Fitting a minibinder to hemerythrin subunit 2

How does a small protein hold on to a surface that is both oily and charged? This helical site on hemerythrin subunit 2, from an annelid, mixes nonpolar side chains with acids, bases and amides. Covering the nonpolar groups releases water, but any polar group covered along with them needs a new partner.

The target sequence: MGFPIPDPYVWDPSFRIFYSIIDDEHKTLFNGIFHLGHDDSADNLAELRRCTGKHFLNEQVLMQDSQYAGYAEHVRAHDGFIHQLDNWHGDVKWAKNWLVNHIKTIDFKYKGKI

The starting binder, 67 residues long: QSEKERVREAFLAEIFAMIDREEDSEEEIVREVEELRKKFPKYYEMVLDWLKRFRLRKLQFIKDKNQ

Co-folded model of the target and the binder:
Amino acid sequence: MGFPIPDPYVWDPSFRIFYSIIDDEHKTLFNGIFHLGHDDSADNLAELRRCTGKHFLNEQVLMQDSQYAGYAEHVRAHDGFIHQLDNWHGDVKWAKNWLVNHIKTIDFKYKGKI
Amino acid sequence: QSEKERVREAFLAEIFAMIDREEDSEEEIVREVEELRKKFPKYYEMVLDWLKRFRLRKLQFIKDKNQ
């Protein structure tokens, strides 16, 4: 069972996690997926890949610094998304769903713990 | 701001700058990684992971799409 996918695909306050840098990075990922959905170009995919790498590094550094118990599980989820971007076949609907559910299930678990 | 937070933020600033530079030569990347390793030994394994994934993918992706 999944969470509602925003239409238009834009970050809204239901995704707020209250780590301001992370919330800003999430907004960037929403934008990247939105643009990829309208133009599945090499430039838009590269931009999403770059923003995703930065965001995942930031979260993983925070989790490592805090000795977060869920680190390994979270990294596996990140690796799964990176793998799909590295083997991209135009699955924008999948990417939209992945980010929404990742934030609201996996990311929400670390609130107050990192 | 704690010392750990300051070190983390400094590391992120430097690795983000490296990620944003698209035209770095292989020699420049090696030098930058060595500097990151010296400055931020705590995050060295993440730097290695980044090199294996983002550096190779970035170069391959650019070559494949910028024909």
């Amino acid at each position: 069972m999944g969470f509602p996918i925003p239409d238009p695909y834009v970050w809204d306050p239901s995704f707020r996690i209250f780590y301001s840098i992370i919330d800003d990075e999430h907004k960037t990922l929403f934008n990247g997926i939105f643009h990829l959905g309208h133009d599945d170009s090499a430039d838009n995919l590269a931009e999403l890949r770059r923003c995703t790498g930065k965001h995942f590094l930031n979260e993983q550094v925070l989790m490592q610094d805090s000795q977060y118990a869920g680190y390994a599980e979270h990294v596996r989820a990140h690796d799964g998304f990176i793998h799909q971007l590295d083997n991209w076949h135009g699955d924008v609907k999948w990417a939209k769903n992945w980010l929404v559910n990742h934030i609201k299930t996996i990311d929400f678990k670390y609130k107050g713990k990192i | 701001q704690s010392e750990k937070e300051r070190v983390r933020e400094a590391f992120l600033a430097e690795i983000f700058a490296m990620i944003d530079r698209e035209e770095d030569s292989e020699e420049e990347i090696v030098r930058e990684v060595e500097e990151l390793r010296k400055k931020f030994p705590k995050y060295y394994e993440m730097v290695l992971d980044w090199l294996k994934r983002f550096r190779l993918r970035k170069l391959q992706f650019i070559k494949d799409k910028n024909q």

Every structure and binding effect here is predicted by computation, and none is measured in a laboratory.

At the start, the binder's first helix runs along the target's R50, K54, L57, N58 and V61. A loop meets the target's Q64 and D65, and the third helix reaches from the target's Y71 to its D79 and R49. All mutations are in the binder. Each mutant is compared with the parent, the best design so far, and its mutations are carried forward only if it does better.

Q: Would Y43L hurt the binder's grip on the target?

A: Yes, it is predicted to weaken binding. In the binder's loop, Y43 rests against the target's V61 and D65 and hydrogen bonds to D65. Leucine has no hydroxyl and only grazes V61. The binder shifts, making new contacts around the target's L57, but its K42 lets go of the target's Q64 and D65. The tyrosine appears to help position the loop.

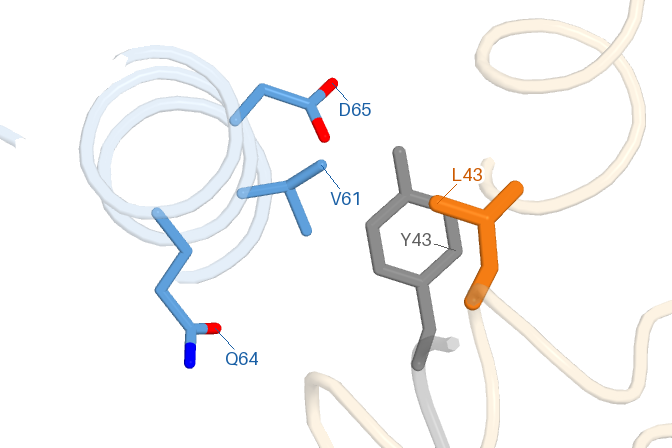
Y43L beside the target's V61, Q64 and D65, with the old side chain gray, the new one orange and target residues blue. Only one of the repeated predictions is pictured each time, with dashes for its possible hydrogen bonds; some don't hold up in repeat predictions, and the text doesn't count them.

Q: Do K42V, M46K and R57Y together leave binding intact?

A: Yes, and they are predicted to improve it. The binder's loop residue K42 gives up a backbone hydrogen bond to the target's Q64 and a salt bridge to D65. K46, in the third helix, takes over both, replacing methionine's contacts with the target's Q60, V61 and Y71. The binder's Y57 finds no lasting partner. Moving the positive charge may help, but no mutation is isolated. This mutant becomes the parent.

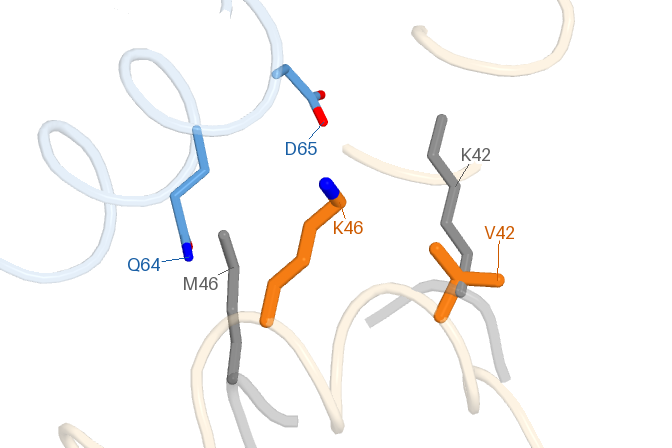
M46K and K42V near the target's Q64 and D65, with the old binder laid onto the new pose.

Q: Is the combination of L12W, F16L and I19K positive, negative or null for affinity?

A: Strongly negative, by prediction, and the mutant cannot be placed reliably on the target. In the parent's first helix, L12 meets the target's N58, F16 its K54, and I19 its R50 and K54. Tryptophan adds bulk, leucine removes a ring, and lysine brings a positive charge toward basic residues. Any of these could contribute.

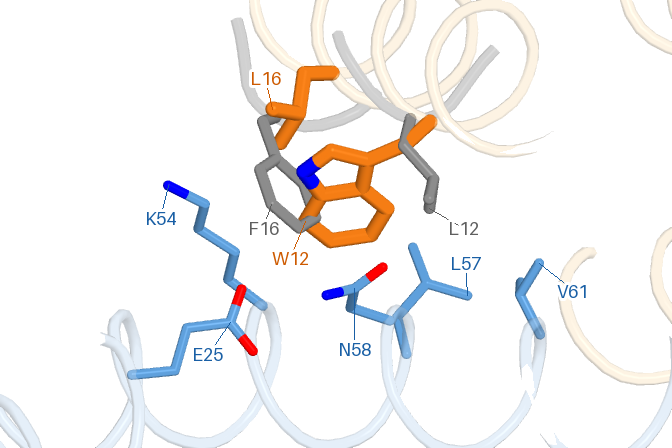
L12W and F16L with the target's E25, K54, L57, N58 and V61.

Q: How do Y43F and V47A rate as a joint modification?

A: Very harmful to predicted binding, with no dependable placement. Phenylalanine lacks the hydroxyl that the binder's Y43 offers the target's D65, and alanine shortens V47, which touches the target's L57 from the third helix. Even small deletions may remove useful polar and nonpolar contacts, though their shares are unknown.

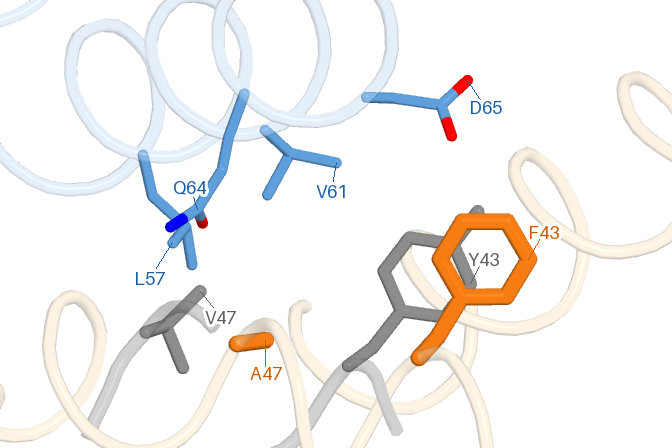
Y43F and V47A with the target's L57, V61, Q64 and D65.

Q: Which binds more tightly, the mutant carrying I15F and I19E or the parent?

A: The parent, by a wide predicted margin, and the mutant's position is uncertain. The binder's I15 sits against the target's L57, where a ring may not fit. Glutamate at 19 looks like a partner for the target's R50 and K54, but isoleucine probably touches their carbon stems, where a charge is less welcome. The two effects cannot be separated.

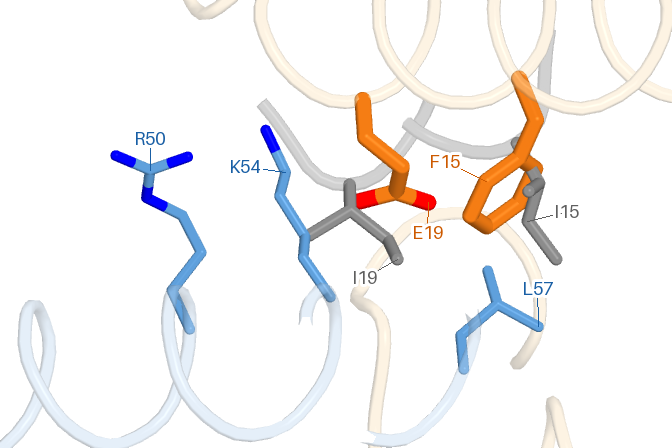
I19E and I15F with the target's R50, K54 and L57.

Q: What consequence does I15P have for binding?

A: Predicted binding becomes much weaker, and no trustworthy complex emerges. Proline replaces the isoleucine that meets the target's L57. It also lacks the backbone NH needed for a helical hydrogen bond, so it probably distorts the binder's first helix.

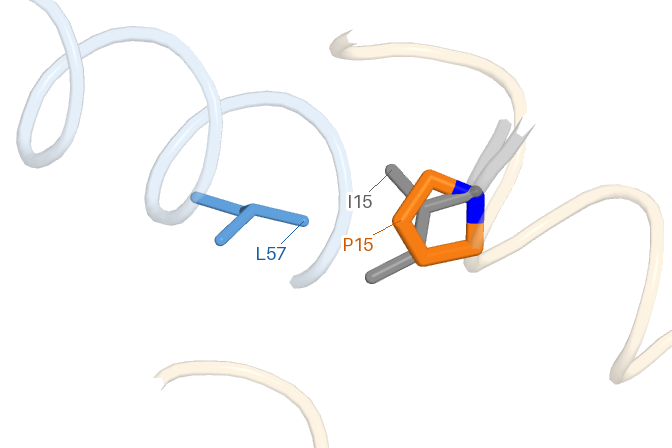
I15P beside the target's L57.

Q: Would K4M loosen the binder's hold?

A: No, predicted binding holds steady. Near the start of the first helix, K4 leans on the target's D65 and hydrogen bonds to its backbone. Methionine only brushes D65, so that bond, at the edge of the interface, seems to contribute little. The parent stays.

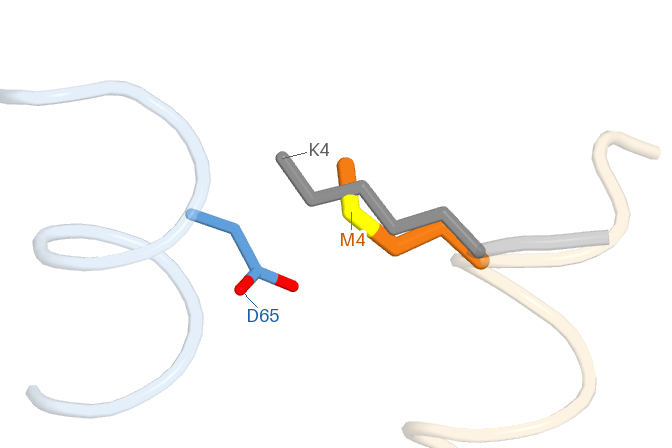
K4M beside the target's D65.

Q: Does L12E leave binding intact?

A: No, it is predicted to impair binding severely, leaving no reliable arrangement. The binder's L12 lies against the target's N58, near the nonpolar L57 and V61. A carboxylate here probably has to shed water without gaining a compensating charge partner.

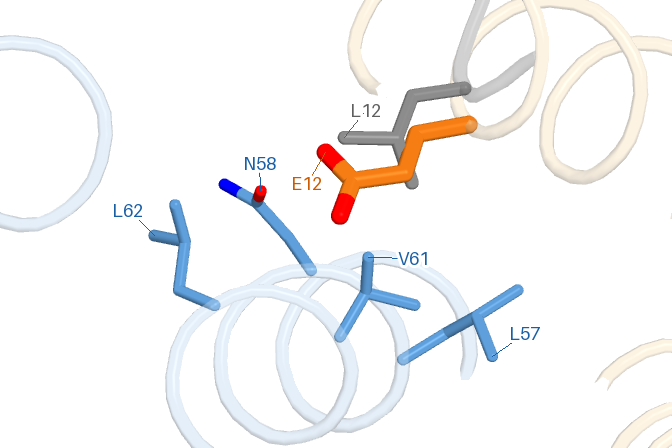
L12E, laid onto the parent's pose, with the target's L57, N58, V61 and L62.

Q: Are K4A, D20E and R53Q together positive, negative or null for affinity?

A: Strongly negative in the prediction, with no clear docking position. In the parent, D20 of the first helix forms salt bridges with the target's R50 and K54, and R53 of the third helix pairs with the target's D79. Glutamate lengthens the acid, and glutamine removes the base. Since K4M is tolerated, these changes are likelier suspects than K4A, but that is inference.

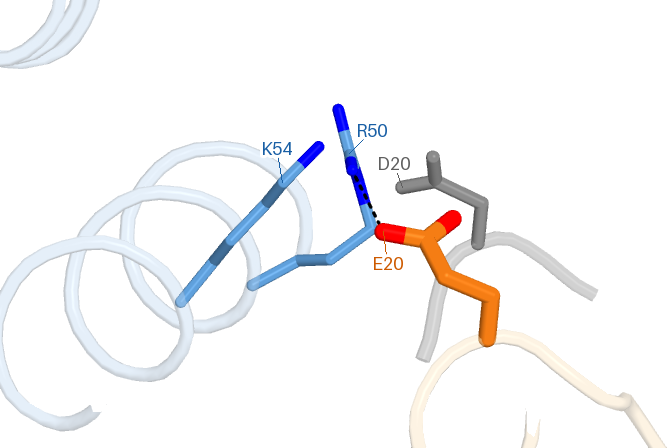
D20E with the target's R50 and K54.

Q: How does I19L rate as a modification?

A: Harmful, according to the prediction. The binder's I19 nestles against the target's R50 and K54, whereas leucine keeps no consistent contact. The two are isomers that branch at different carbons, so shape appears to matter here as well as hydrophobicity.

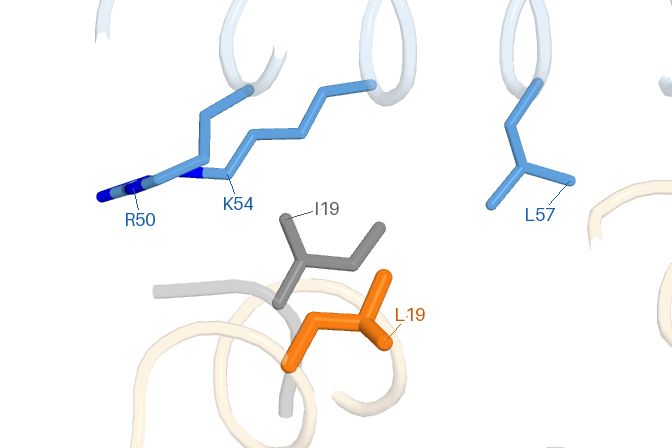
I19L with the target's R50, K54 and L57.

Q: Which binds more tightly, the mutant with L12F and K46I or the parent?

A: Neither, as their predicted binding looks equivalent. The binder's F12 keeps the contact with the target's N58 and adds V61. I46 loses the salt bridge to the target's D65 but rests against V61 and Q64, while the binder's V42 takes up the backbone bond to Q64. Gains may offset losses, so the K46 salt bridge looks replaceable. The parent stays.

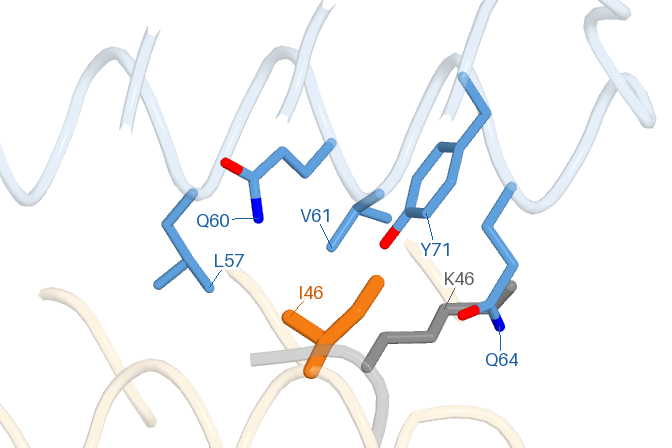
K46I with the target's L57, Q60, V61, Q64 and Y71, with the old binder laid onto the new pose.

Q: What does F54Y do to binding?

A: Predicted binding is about unchanged. This third-helix residue keeps its backbone hydrogen bond with the target's R49, gains hydrogen bonds to the target's Q60 and D79, and touches I82. Meanwhile the binder's K46 loses its bond to the target's Q64, and V47 leaves the target's L57. New hydrogen bonds may merely replace those made with water. The parent stays.

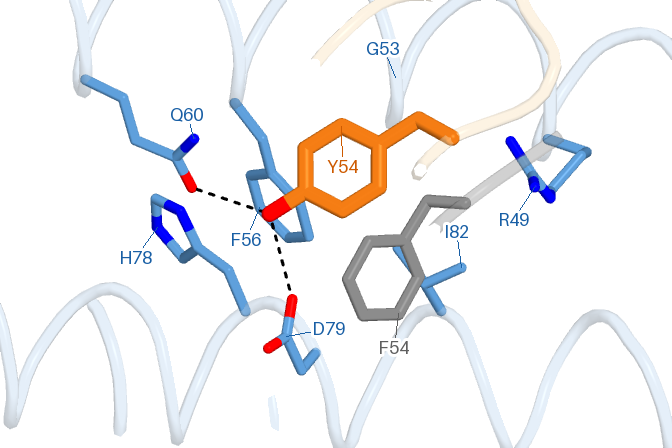
F54Y among target residues including R49, Q60, D79 and I82.

Q: Would F16M and K46V hurt the binder's grip?

A: Yes, weaker binding is predicted. The binder's residue 16 trades the target's K54 for L57. V46 touches the target's Q60, V61, Q64 and Y71 but cannot form a salt bridge with D65. The binder moves, and its I19 also loses the target's K54. Given the tolerance of K46I alongside L12F, leaving K54 may matter more than losing the charge, though neither mutation is isolated.

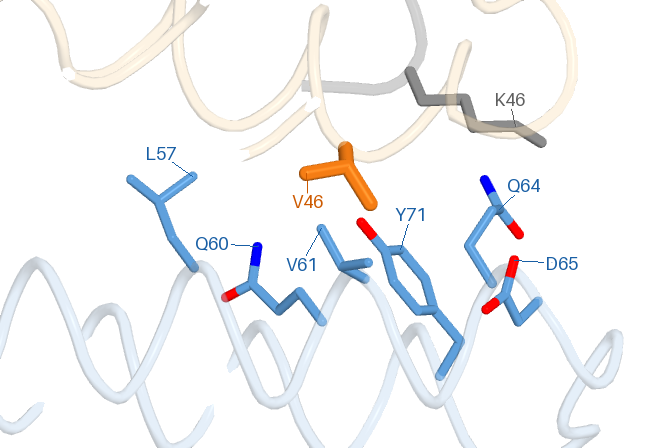
K46V with the target's L57, Q60, V61, Q64, D65 and Y71.

Q: Does F16N leave binding intact?

A: Yes, and predicted binding improves. Like phenylalanine, the binder's N16 lies against the target's K54, and its amide adds a hydrogen bond to the target's N58. The binder settles differently, bringing I19 onto the target's L57, while Y43 loses its packing with the target's V61 and D65 and K46 its bond to Q64. A small polar residue plausibly suits these polar neighbors. This mutant becomes the parent.

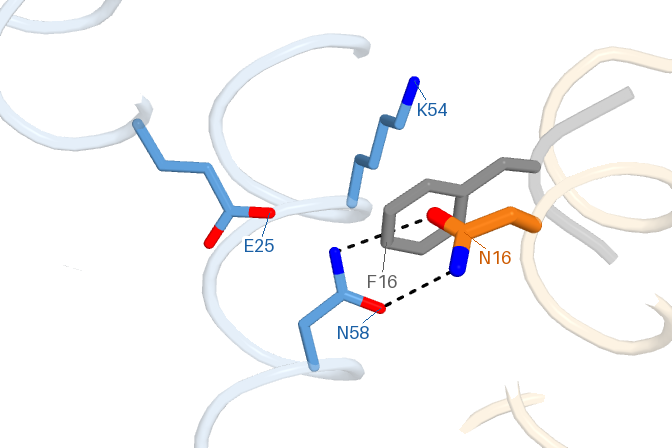
F16N with the target's E25, K54 and N58.

Q: Are W50K and K58Q together positive, negative or null for affinity?

A: Negative, the prediction suggests. In the third helix, W50 covers the target's F56, L57 and Q60 and hydrogen bonds to D79. Lysine retains only Q60. The binder's residue 58 loses its contact with the target's R49. As the binder shifts, its R8 and R53 lose their salt bridges to the target's D65 and D79. Removing the broad indole ring is a plausible cause, but it is not tested alone.

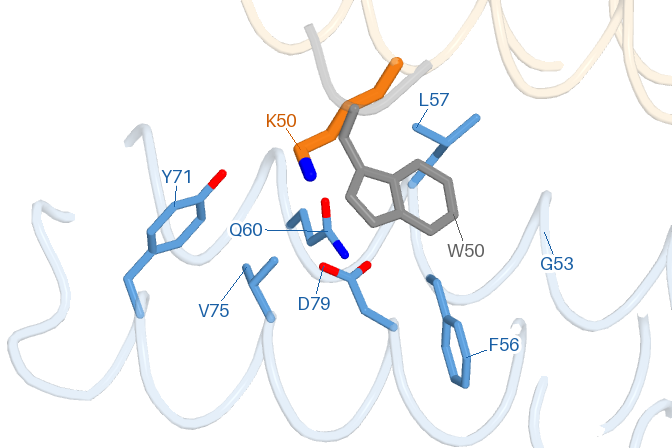
W50K among target residues including F56, L57, Q60 and D79.

Q: How do K4R and K58Q rate as a joint modification?

A: Beneficial to predicted binding. The binder's R4 keeps the hydrogen bond to the backbone of the target's D65, lies against that residue and adds a salt bridge, which suits arginine's long reach. Q58 only skims the target's R49, and losing a positive charge there may ease repulsion. Either mutation could supply the gain. This mutant becomes the parent.

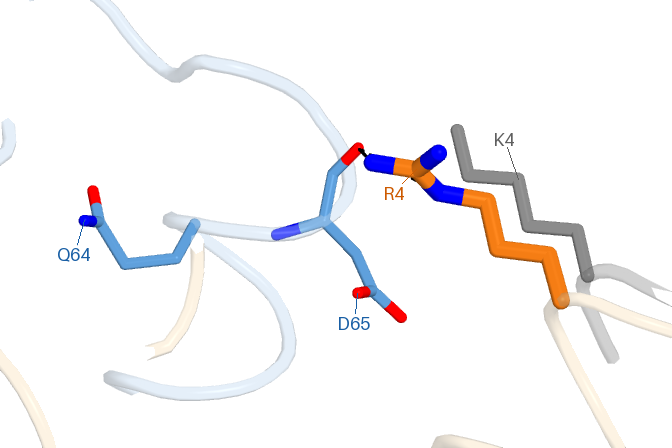
K4R with the target's Q64 and D65.

Q: Which binds more tightly, the L48A mutant or the parent?

A: The parent is predicted to bind far more tightly. Neither leucine nor alanine at this third-helix position keeps contact with the target. Yet the binder's F11 loses the target's V61, I19 loses L57, and Y43 trades Q64 for V61 and D65. Direct contacts do not explain the result; L48 may support the binder's own fold.

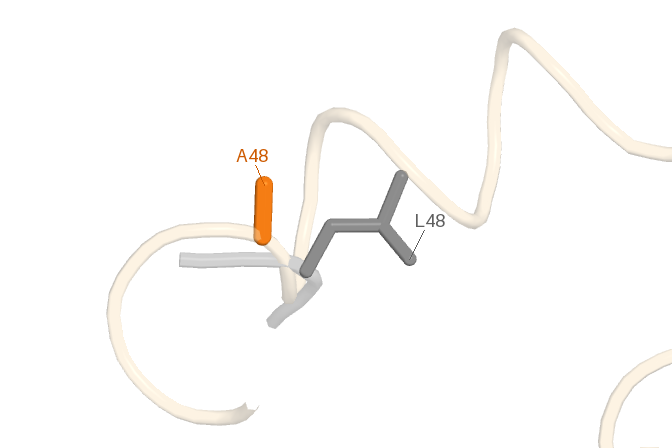
L48A, with no target residue close enough to be drawn.

Q: What consequence does L56K have for binding?

A: Predicted binding becomes much weaker. This third-helix position also has no regular target partner, before or after. The binder shifts, and again its F11 and I19 leave the target's V61 and L57. A charge in place of leucine may upset how the binder's helices pack together, though the interface cannot confirm this.

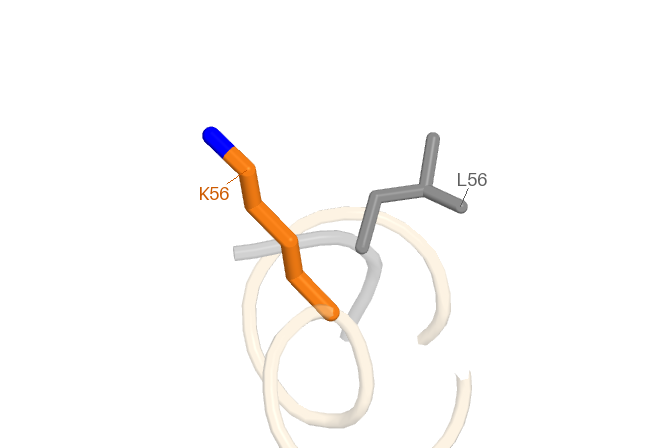
L56K, with no target residue near enough to be drawn.

Q: Would D24S, Y43Q and W50K hurt the binder's grip?

A: Yes, they are predicted to weaken it greatly. Loop residue 24 stays clear of the target, and Q43 keeps the backbone bond to the target's Q64. K50 holds only the target's Q60, losing tryptophan's contacts with F56, L57, I82 and D79. The binder's I15 and I19 also leave the target's L57. Both mutants containing W50K fare poorly, which implicates it without isolating it.

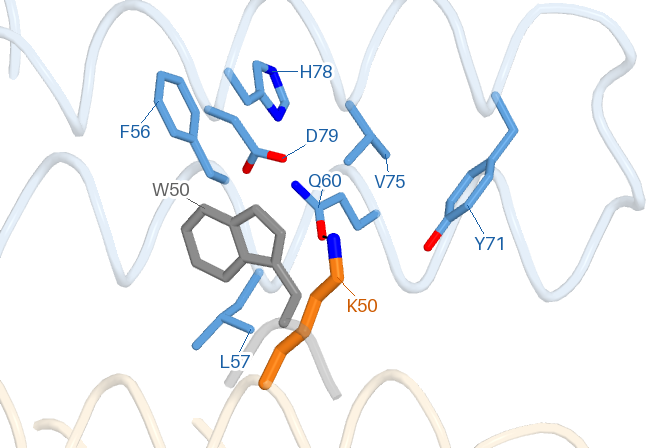
W50K among target residues including F56, L57, Q60, H78 and D79.

The best design overall carries K4R, F16N, K42V, M46K, R57Y and K58Q. Its modelled interface is confident, and it is predicted to bind far better than the start.

The final sequence: QSERERVREAFLAEINAMIDREEDSEEEIVREVEELRKKFPVYYEKVLDWLKRFRLYQLQFIKDKNQ

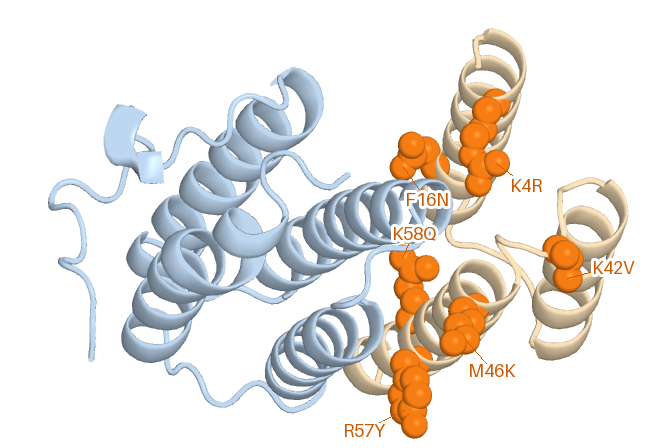
The whole final complex, with the target pale blue, the binder pale orange and side chains that differ from the start as orange spheres.

The predictions favor a nonpolar center over the target's L57 and V61, supplied by the binder's F11, L12, I15, I19, V47 and L51. They favor isoleucine at 15 and 19, and tryptophan at 50, whose ring spans the target's F56, L57, Q60 and I82 and hydrogen bonds to D79.

Around this center, the favored design matches charges: the binder's R4 and R8 face the target's D65, D20 faces R50 and K54, and R53 faces D79. Asparagine is preferred at binder position 16, although its hydrogen bond to the target's N58 is absent from the final model. There the binder's Y43 bonds to the target's Q64, Y44 bonds to D65, and K46 rests against Y71, so individual contacts can move as a design changes.

The predictions argue against a negative charge at binder position 12, proline at 15, and leucine at 19 or 43. They also favor keeping the binder's L48 and L56, which appear to support the interface without touching the target.